Client: The target is a TfoX N-terminal domain-containing protein from Sphingomonadales. What is its binding site like?

Target sequence: MATDRRTVEFLVEQMAGGGTVSAKAMFGEFGIYCDGKMVALVCDDHLFVKPTGGGRAFAAGSEEAPPYPGAKPCLLIDAEKWDDREWLAEIVRITSQELPAPKVRTKRKSG

Starting nanobody: DVQLVESGGGLVQPGGSLRLSCAASGRTSSTKLMGWFRQAPGKEREFIGAISLRGGNLYYALSEYGRFTISRDNSKNTLYLQMNSLRPEDTAVYYCAADEDDDEDNLDYMDYWGQGTLVTVSS

The two are predicted to dock like this:
């Protein structure tokens, strides 16, 4: 069963305090983006936040699991947290700030 | 360098359909991702969707899920955006974009951009 679109819409709304949050549909899954960086995935109606040092500390005790077979482990966020807008906004904000710049490469933009 | 030329924009009534085309030329062999964006006057540029050129993975903005469809010509040099059930708020300049990476983490950041084609949805 693919992820329900309404689950993703709810999560995006709950995360809004963390920045400019949106979602993109991917075959069978959804990516959640904050300020242009993918910070989380929603797979099979489960929320996975990309791990960072600060995110792990903030979400201390969260299980880490791959969102799908072969993927790198992410922080699996219990549904109990989904009602806590301030908590969700904060993990999103931390994760967005700590993830590397979207294009890390040797070629430079002008300037 | 890659050059991108959009076509197919114009005036269409609400509820109508329009298909945009994007012809890619130049050094296209290094391109791994192509996509569509739009920008309405006074608003920020908005991601619509993208396709990975290897494997054909499709990505769509959640807000427009179901109304817009991205496809490619088998020749691989032309990208299409099929837009259905058009509304006045879809009025914008539509841009084709291409990138040398197909990293789903970075879909909003593209290396190359077309000049855009205007779509006006009005009675």
């Amino acid at each position: 069963m693919a992820t329900d679109r309404r689950t993703v819409e709810f999560l995006v709304e709950q995360m809004a305090g963390g920045g400019t949050v949106s979602a993109k549909a991917m075959f069978g899954e959804f990516g959640i983006y904050c300020d242009g960086k993918m910070v989380a995935l929603v797979c099979d109606d489960h929320l996975f936040v990309k791990p960072t040092g600060g995110g792990r500390a903030f979400a201390a005790g969260s299980e880490e699991a791959p969102p799908y077979p072969g993927a790198k482990p992410c922080l699996l966020i219990d549904a109990e947290k989904w009602d806590d807008r301030e908590w969700l906004a904060e993990i999103v904000r931390i994760t967005s700030q700590e993830l590397p710049a979207p294009k890390v490469r040797t070629k430079r933009k002008s300037g | 360098d890659v050059q991108l030329v959009e076509s197919g924009g114009g005036l269409v009534q609400p509820g109508g359909s329009l298909r945009l085309s994007c012809a890619a030329s130049g050094r296209t062999s290094s391109t791994k991702l192509m996509g569509w964006f739009r920008q309405a006057p006074g608003k920020e540029r908005e991601f619509i969707g993208a396709i990975s050129l290897r494997g054909g993975n499709l990505y769509y903005a959640l807000s427009e899920y179901g109304r817009f469809t991205i496809s490619r010509d088998n020749s691989k040099n032309t990208l299409y955006l099929q837009m259905n059930s058009l509304r006045p708020e879809d009025t914008a300049v539509y841009y084709c974009a291409a990138d040398e990476d197909d990293d789903e983490d970075n879909l909003d950041y593209m290396d190359y951009w077309g000049q855009g084609t205007l779509v006006t949805v009005s009675s």

Consultant: The site spans a helix, strands and lysine- and arginine-rich loops. Every structure and outcome here is a computed prediction, untested by experiment. Numbering is sequential along each chain rather than by an antibody scheme.

The binder's framework Leu62 nestles against target Arg5, Val8, Glu9, Ala23 and Phe30. Its long CDR3 loop forms salt bridges with target Lys24, Lys50, Lys103 and Arg105, and also covers Met26, Gly36, Met38 and Pro102.

Client: In the first round, what's L107D in the binder likely to do to binding?

Consultant: Likely diminish it greatly. Binder Leu107 rests against target Lys24, and with aspartate there is no reliable docking. An acid might seem a natural partner for lysine, but the contact probably relies on lysine's hydrocarbon stem. The starting design remains the baseline, our best so far.

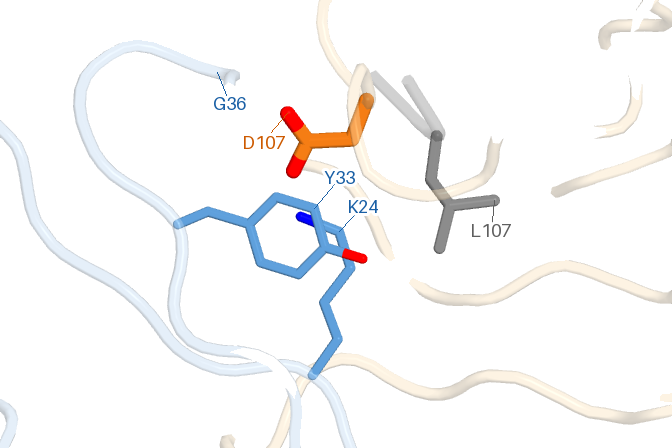
L107D overlaid on the earlier pose near target Lys24, with the old side chain gray, the new one orange and target residues blue. In every panel, a dashed line is a polar contact in that particular model; the discussion ignores those that don't recur across predictions.

Client: What do E100P and E104I together do to binding?

Consultant: They're predicted to strengthen it, and both enter the baseline. Binder Glu100 has no lasting contact, while Pro100 grazes target Arg105. Binder Ile104 keeps the glutamate's contacts with target Met26 and Met38 and its backbone hydrogen bond to Tyr33. Isoleucine may suit those methionines better, and proline may stiffen the loop, but neither can be credited alone.

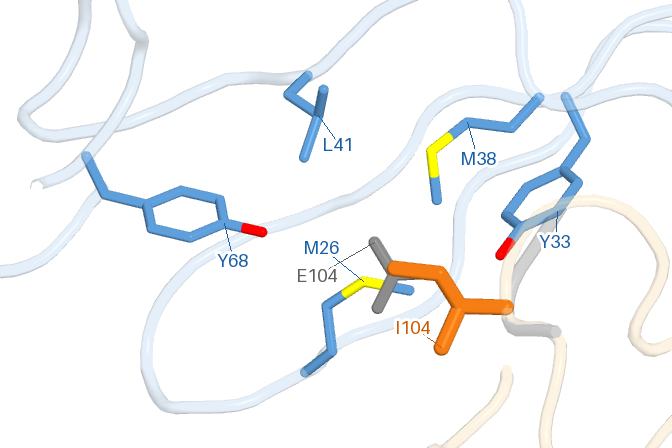
E104I beside target Met26, Tyr33 and Met38.

Client: Does the Y109D variant bind the target more tightly than the baseline?

Consultant: No; predicted binding is far weaker. Binder Tyr109 lies against target Gly36 and Pro102, whereas the variant has no dependable placement. Glycine and proline offer a surface suited to a flat ring, which a short acid probably cannot cover.

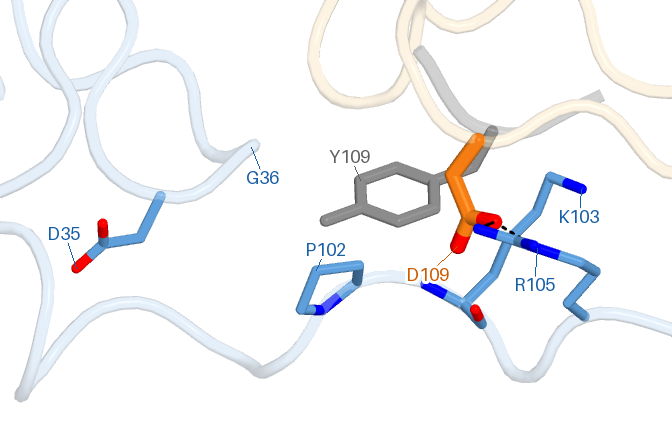
Y109D near target Gly36 and Pro102.

Client: What happens to binding if we go with L107P?

Consultant: It's expected to get much weaker. With binder Leu107 gone from target Lys24, the complex becomes uncertain. Proline is nonpolar too, but its shorter reach and constrained backbone may spoil the fit.

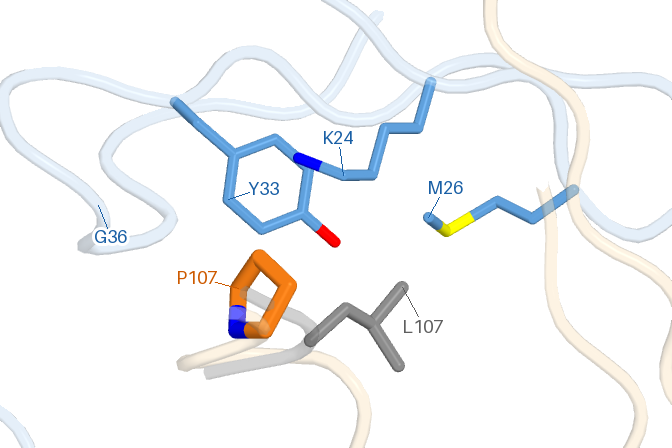
L107P overlaid on the earlier pose near target Lys24 and Tyr33.

Client: What's Y112F likely to do to binding?

Consultant: Likely nothing. Binder Tyr112 has no stable partner, while Phe112 leans on target Arg108. Aromatic rings can pair well with arginine, but this added contact brings no evident gain, so the baseline keeps tyrosine.

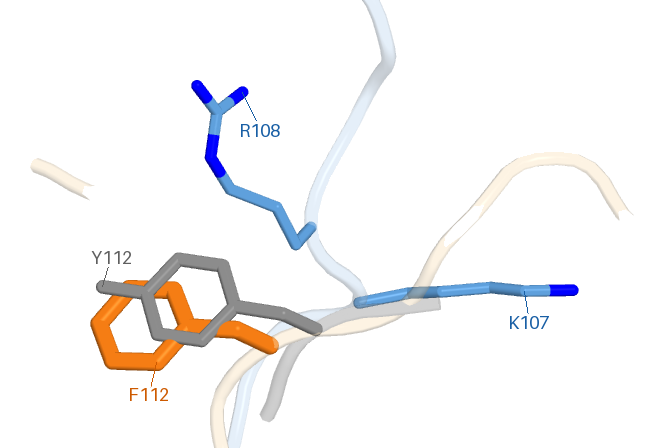
Y112F beside target Lys107 and Arg108.

Client: What do N106G and Y109W do to binding?

Consultant: They sharply weaken predicted binding. Binder Asn106 brushes target Gly36, Pro102 and Lys103, and binder Tyr109 covers the first two; the variant has no convincing bound arrangement. Glycine could loosen the loop or tryptophan could crowd it, and this round cannot separate the two.

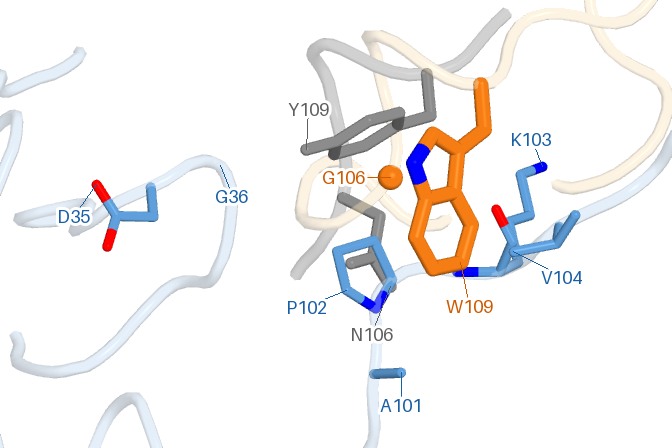
N106G and Y109W overlaid on the earlier pose near target Gly36, Pro102 and Lys103.

Client: Does the variant with L107F and D108S bind more tightly than the baseline?

Consultant: No; modelled binding is far weaker. Both original residues hold target Lys24, binder Leu107 by packing and Asp108 by a salt bridge. Altering shape and removing charge together may undo that grip, although the docking is too uncertain to show new contacts.

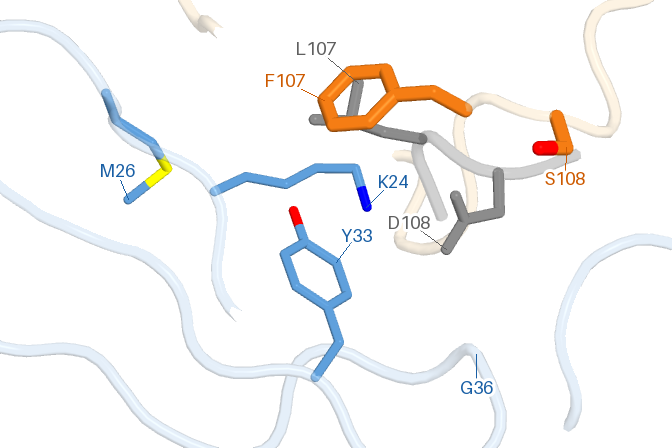
L107F and D108S around target Lys24.

Client: What happens to binding if we go with N106V?

Consultant: It's predicted to fall steeply. Binder Asn106 only skims target Gly36, Pro102 and Lys103, yet the valine variant cannot be placed reliably. Such light contacts don't explain the loss; perhaps asparagine supports a loop shape that branched valine disfavors.

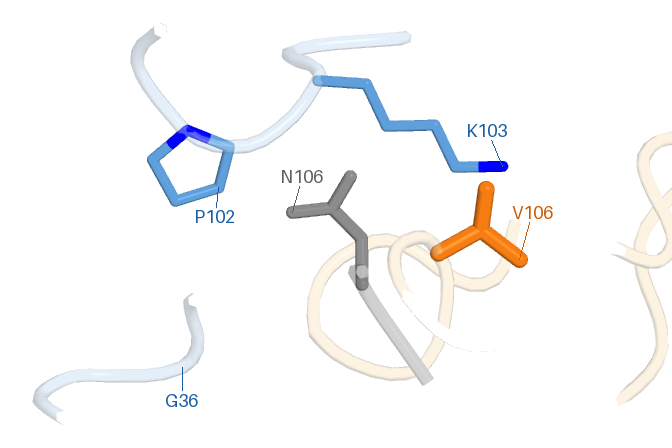
N106V overlaid on the earlier pose near target Gly36, Pro102 and Lys103.

Client: What's L107W likely to do to binding?

Consultant: Likely diminish it severely. Binder Leu107's contact with target Lys24 gives way to an uncertain complex. Since acidic, constrained and bulky replacements all fare badly, leucine's particular size and shape probably matter beyond its greasiness.

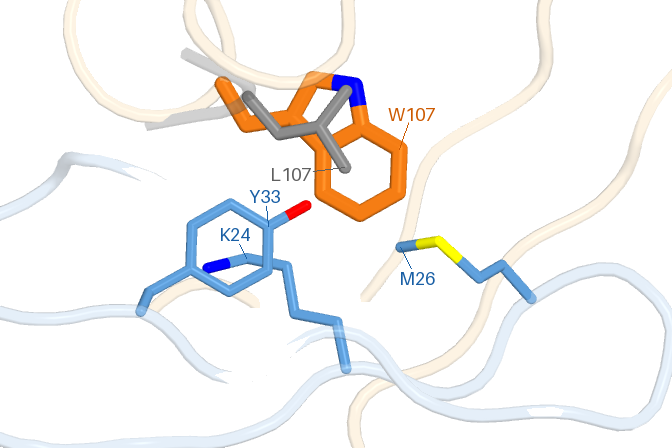
L107W overlaid on the earlier pose near target Lys24, Met26 and Tyr33.

Client: What do I104V and D111E do to binding?

Consultant: They greatly weaken computed binding. Binder Val104 retains isoleucine's contacts with target Met26, Met38 and Tyr33. Binder Glu111 forms a salt bridge with target Arg105, which the baseline's aspartate simply rests against. These contacts don't account for the drop, and either seemingly mild change could be responsible.

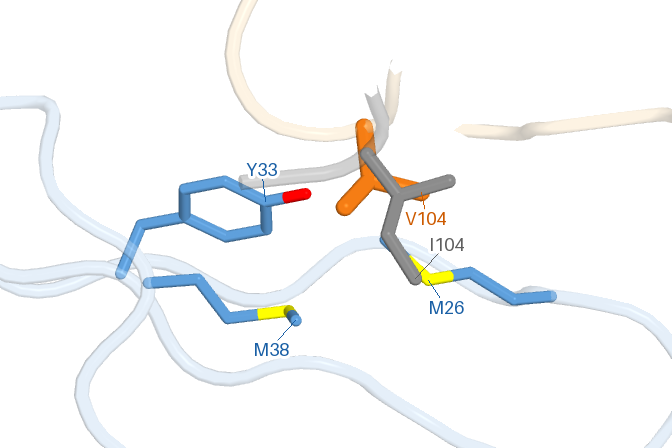
I104V beside target Met26, Tyr33 and Met38.

Client: Does the D101Q variant bind more tightly than the baseline?

Consultant: Yes, it's predicted to bind more tightly, so D101Q joins E100P and E104I in the baseline. Binder Asp101 makes salt bridges with target Lys103 and Arg105, while Gln101 merely grazes that lysine. A backbone hydrogen bond from binder Leu62 to target Arg5 also disappears. The contacts leave the gain unexplained, though removing a charge might ease repulsion within this very acidic loop.

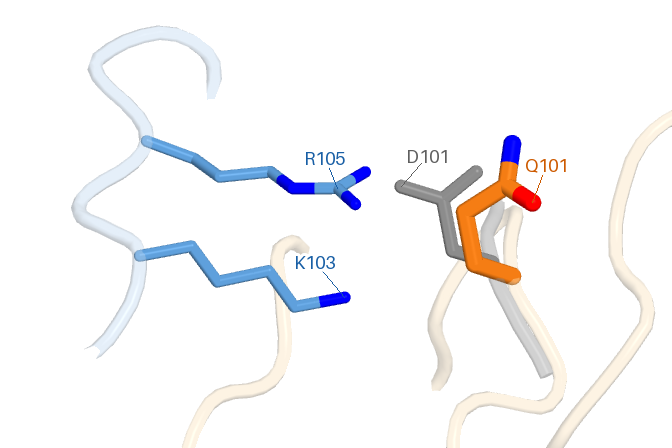
D101Q near target Lys103 and Arg105.

Client: What happens to binding if we go with D108G and Y109H?

Consultant: It's expected to get far weaker. Glycine cannot supply binder Asp108's salt bridge to target Lys24, and histidine offers a smaller, more polar ring where binder Tyr109 meets target Gly36, Pro102 and Lys103. Either could explain why no trustworthy docking emerges.

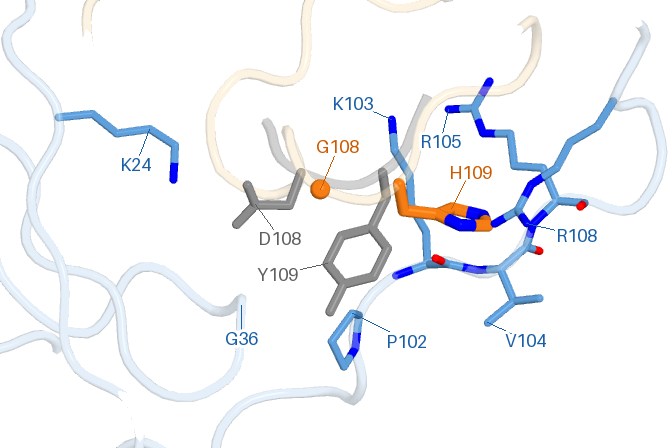
D108G and Y109H overlaid on the earlier pose near target Lys24, Gly36 and Pro102.

Client: What are D108E and Y109E likely to do to binding?

Consultant: Likely diminish it greatly. Binder Glu108 preserves the salt bridge with target Lys24. Binder Glu109 still touches target Lys103 and adds a backbone hydrogen bond to Arg105, but loses Gly36 and Pro102. The missing ring is a plausible cause, though this round doesn't isolate it.

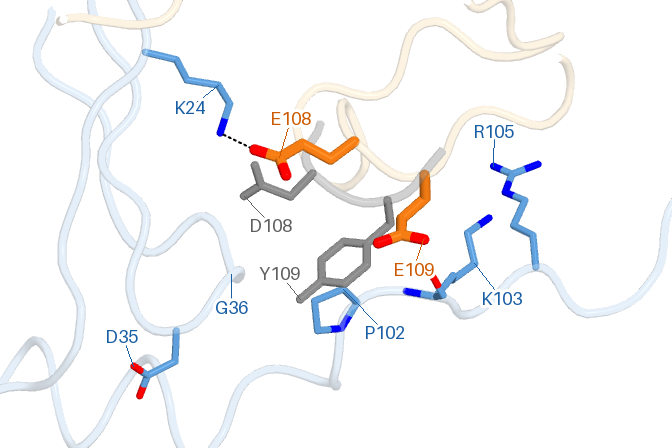
D108E and Y109E near target Lys24, Lys103 and Arg105.

Client: What do P100E and Y109D do to binding?

Consultant: They're predicted to weaken it sharply. Restoring binder Glu100 removes proline's faint touch on target Arg105. Binder Asp109 trades tyrosine's packing for a backbone hydrogen bond to that arginine. Binder Asn106 now settles against target Pro102, apparently without making up the difference.

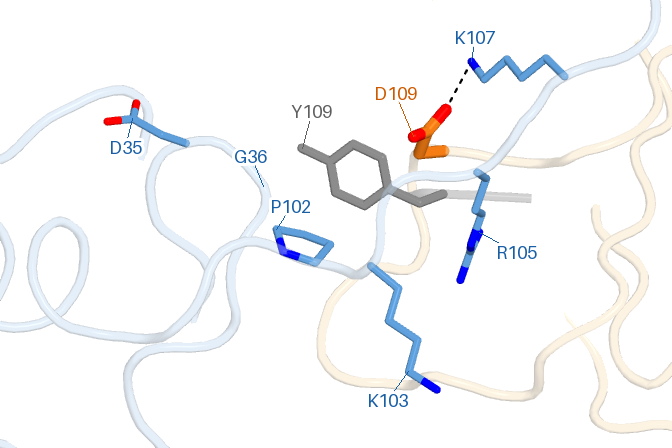
Y109D near target Pro102, Lys103 and Arg105.

Client: Does the N106Q variant bind more tightly than the baseline?

Consultant: No, modelled binding is essentially unchanged. Where binder Asn106 skims target Gly36 and Pro102, glutamine presses against that proline and hydrogen-bonds to the backbone of target Lys103. Compared with valine, this suggests that an amide suits the position. The baseline keeps asparagine.

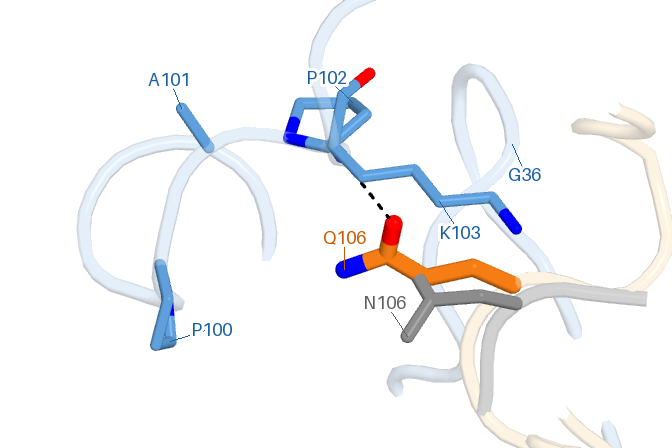
N106Q beside target Pro102 and Lys103.

Client: What happens to binding if we go with N57V and I104R?

Consultant: Predicted binding gets much weaker. In CDR2, binder Asn57 touches target Phe27, and valine loses that contact. Binder Arg104 keeps target Tyr33 and Met38 while adding Met26 and a hydrogen bond to Tyr68, and binder Asp111 gains a salt bridge with target Lys103. The lost contact, or a charge beside the methionines, may outweigh these additions.

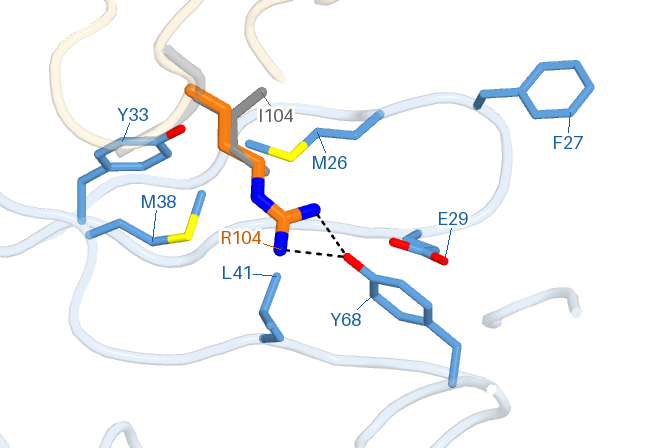
I104R among target Met26, Tyr33, Met38 and Tyr68.

Client: On the baseline carrying D101Q, what's Y109D alone likely to do to binding?

Consultant: Likely diminish it greatly again. Binder Asp109 engages target Arg105 through packing, a salt bridge and a backbone hydrogen bond, and binder Gln101 now rests on target Lys103. But tyrosine's contacts with target Gly36, Pro102 and Lys103 are gone, suggesting that charge pairing cannot substitute for the ring.

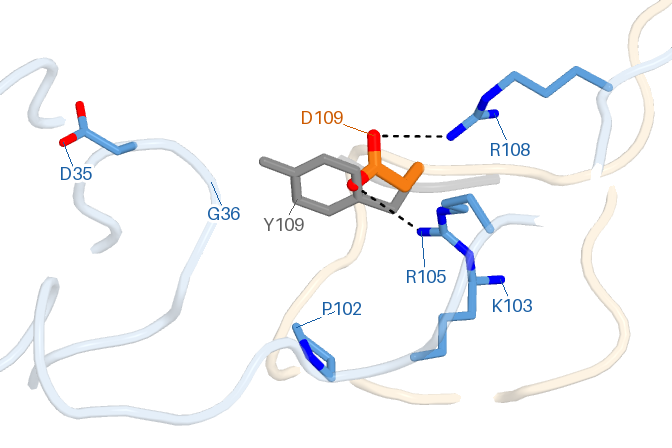
Y109D with target Gly36, Pro102 and Arg105.

Client: What do Y109T and D111Q do to binding?

Consultant: They're expected to weaken it severely. Threonine lacks binder Tyr109's broad face for target Gly36, Pro102 and Lys103, and neutral glutamine cannot reproduce binder Asp111's salt bridge to target Arg105. The variant's placement is uncertain, as is each change's share of the loss.

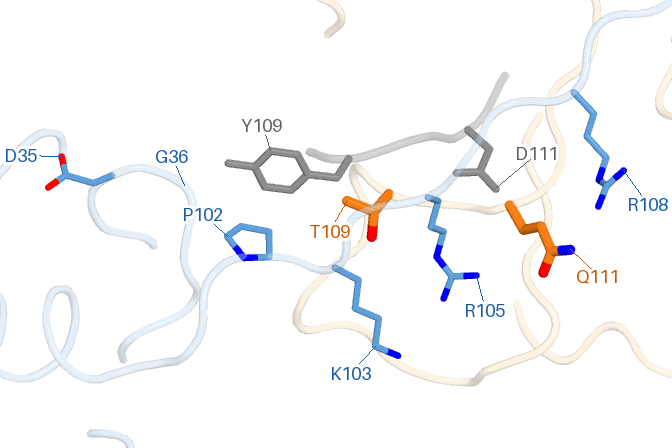
Y109T and D111Q near target Gly36, Pro102 and Arg105.

Client: Does the variant with D103Q and Y109G bind more tightly than the baseline?

Consultant: No; computed binding is far weaker, with no reliable bound arrangement. Binder Asp103 has no consistent target contact, while glycine strips away the Tyr109 ring that covers target Gly36, Pro102 and Lys103. Losing the ring fits earlier rounds, although D103Q could contribute.

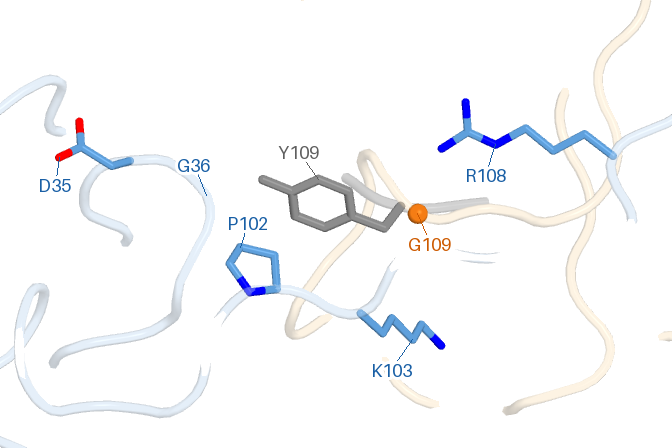
Y109G overlaid on the earlier pose near target Gly36, Pro102 and Lys103.

Client: Which design comes out best overall?

Consultant: The one carrying E100P, D101Q and E104I, all in CDR3. It's predicted to bind far better than the start, with a confidently modelled interface.

Final sequence: DVQLVESGGGLVQPGGSLRLSCAASGRTSSTKLMGWFRQAPGKEREFIGAISLRGGNLYYALSEYGRFTISRDNSKNTLYLQMNSLRPEDTAVYYCAADPQDDIDNLDYMDYWGQGTLVTVSS

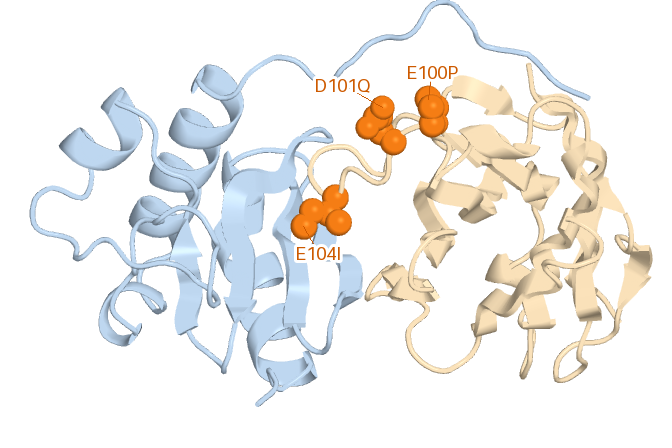
The whole final complex, with the target pale blue, the binder pale orange and the side chains changed by E100P, D101Q and E104I as orange spheres.

Client: So what does this target want from a binder?

Consultant: The predictions favor well-fitted packing flanked by selected acids. The clearest preferences are binder Leu107 against target Lys24 and binder Tyr109 across target Gly36, Pro102 and Lys103. Binder position 106 appears to prefer an amide, and 101 does better with neutral glutamine than aspartate. Binder Pro100 and Ile104 are favored as a pair, the latter placing a nonpolar side chain on target Met38.

Binder Asp99, Asp105, Asp108 and Asp111 pair with target Lys103, Lys50, Lys24 and Arg105, respectively. Outside CDR3, binder Leu62 sits between the target's helix and strands, binder Asn57 and Tyr59 meet target Phe27, and binder Tyr60 and Trp113 make backbone hydrogen bonds with target Ala25 and Ser110. None of these binder residues is changed alone, so the case for keeping them rests mainly on the modelled structure.

The predictions argue against replacing binder Leu107 or Tyr109, putting valine at 106, or adding acids merely because the site is positively charged. Extra contacts alone are a poor guide to predicted binding here.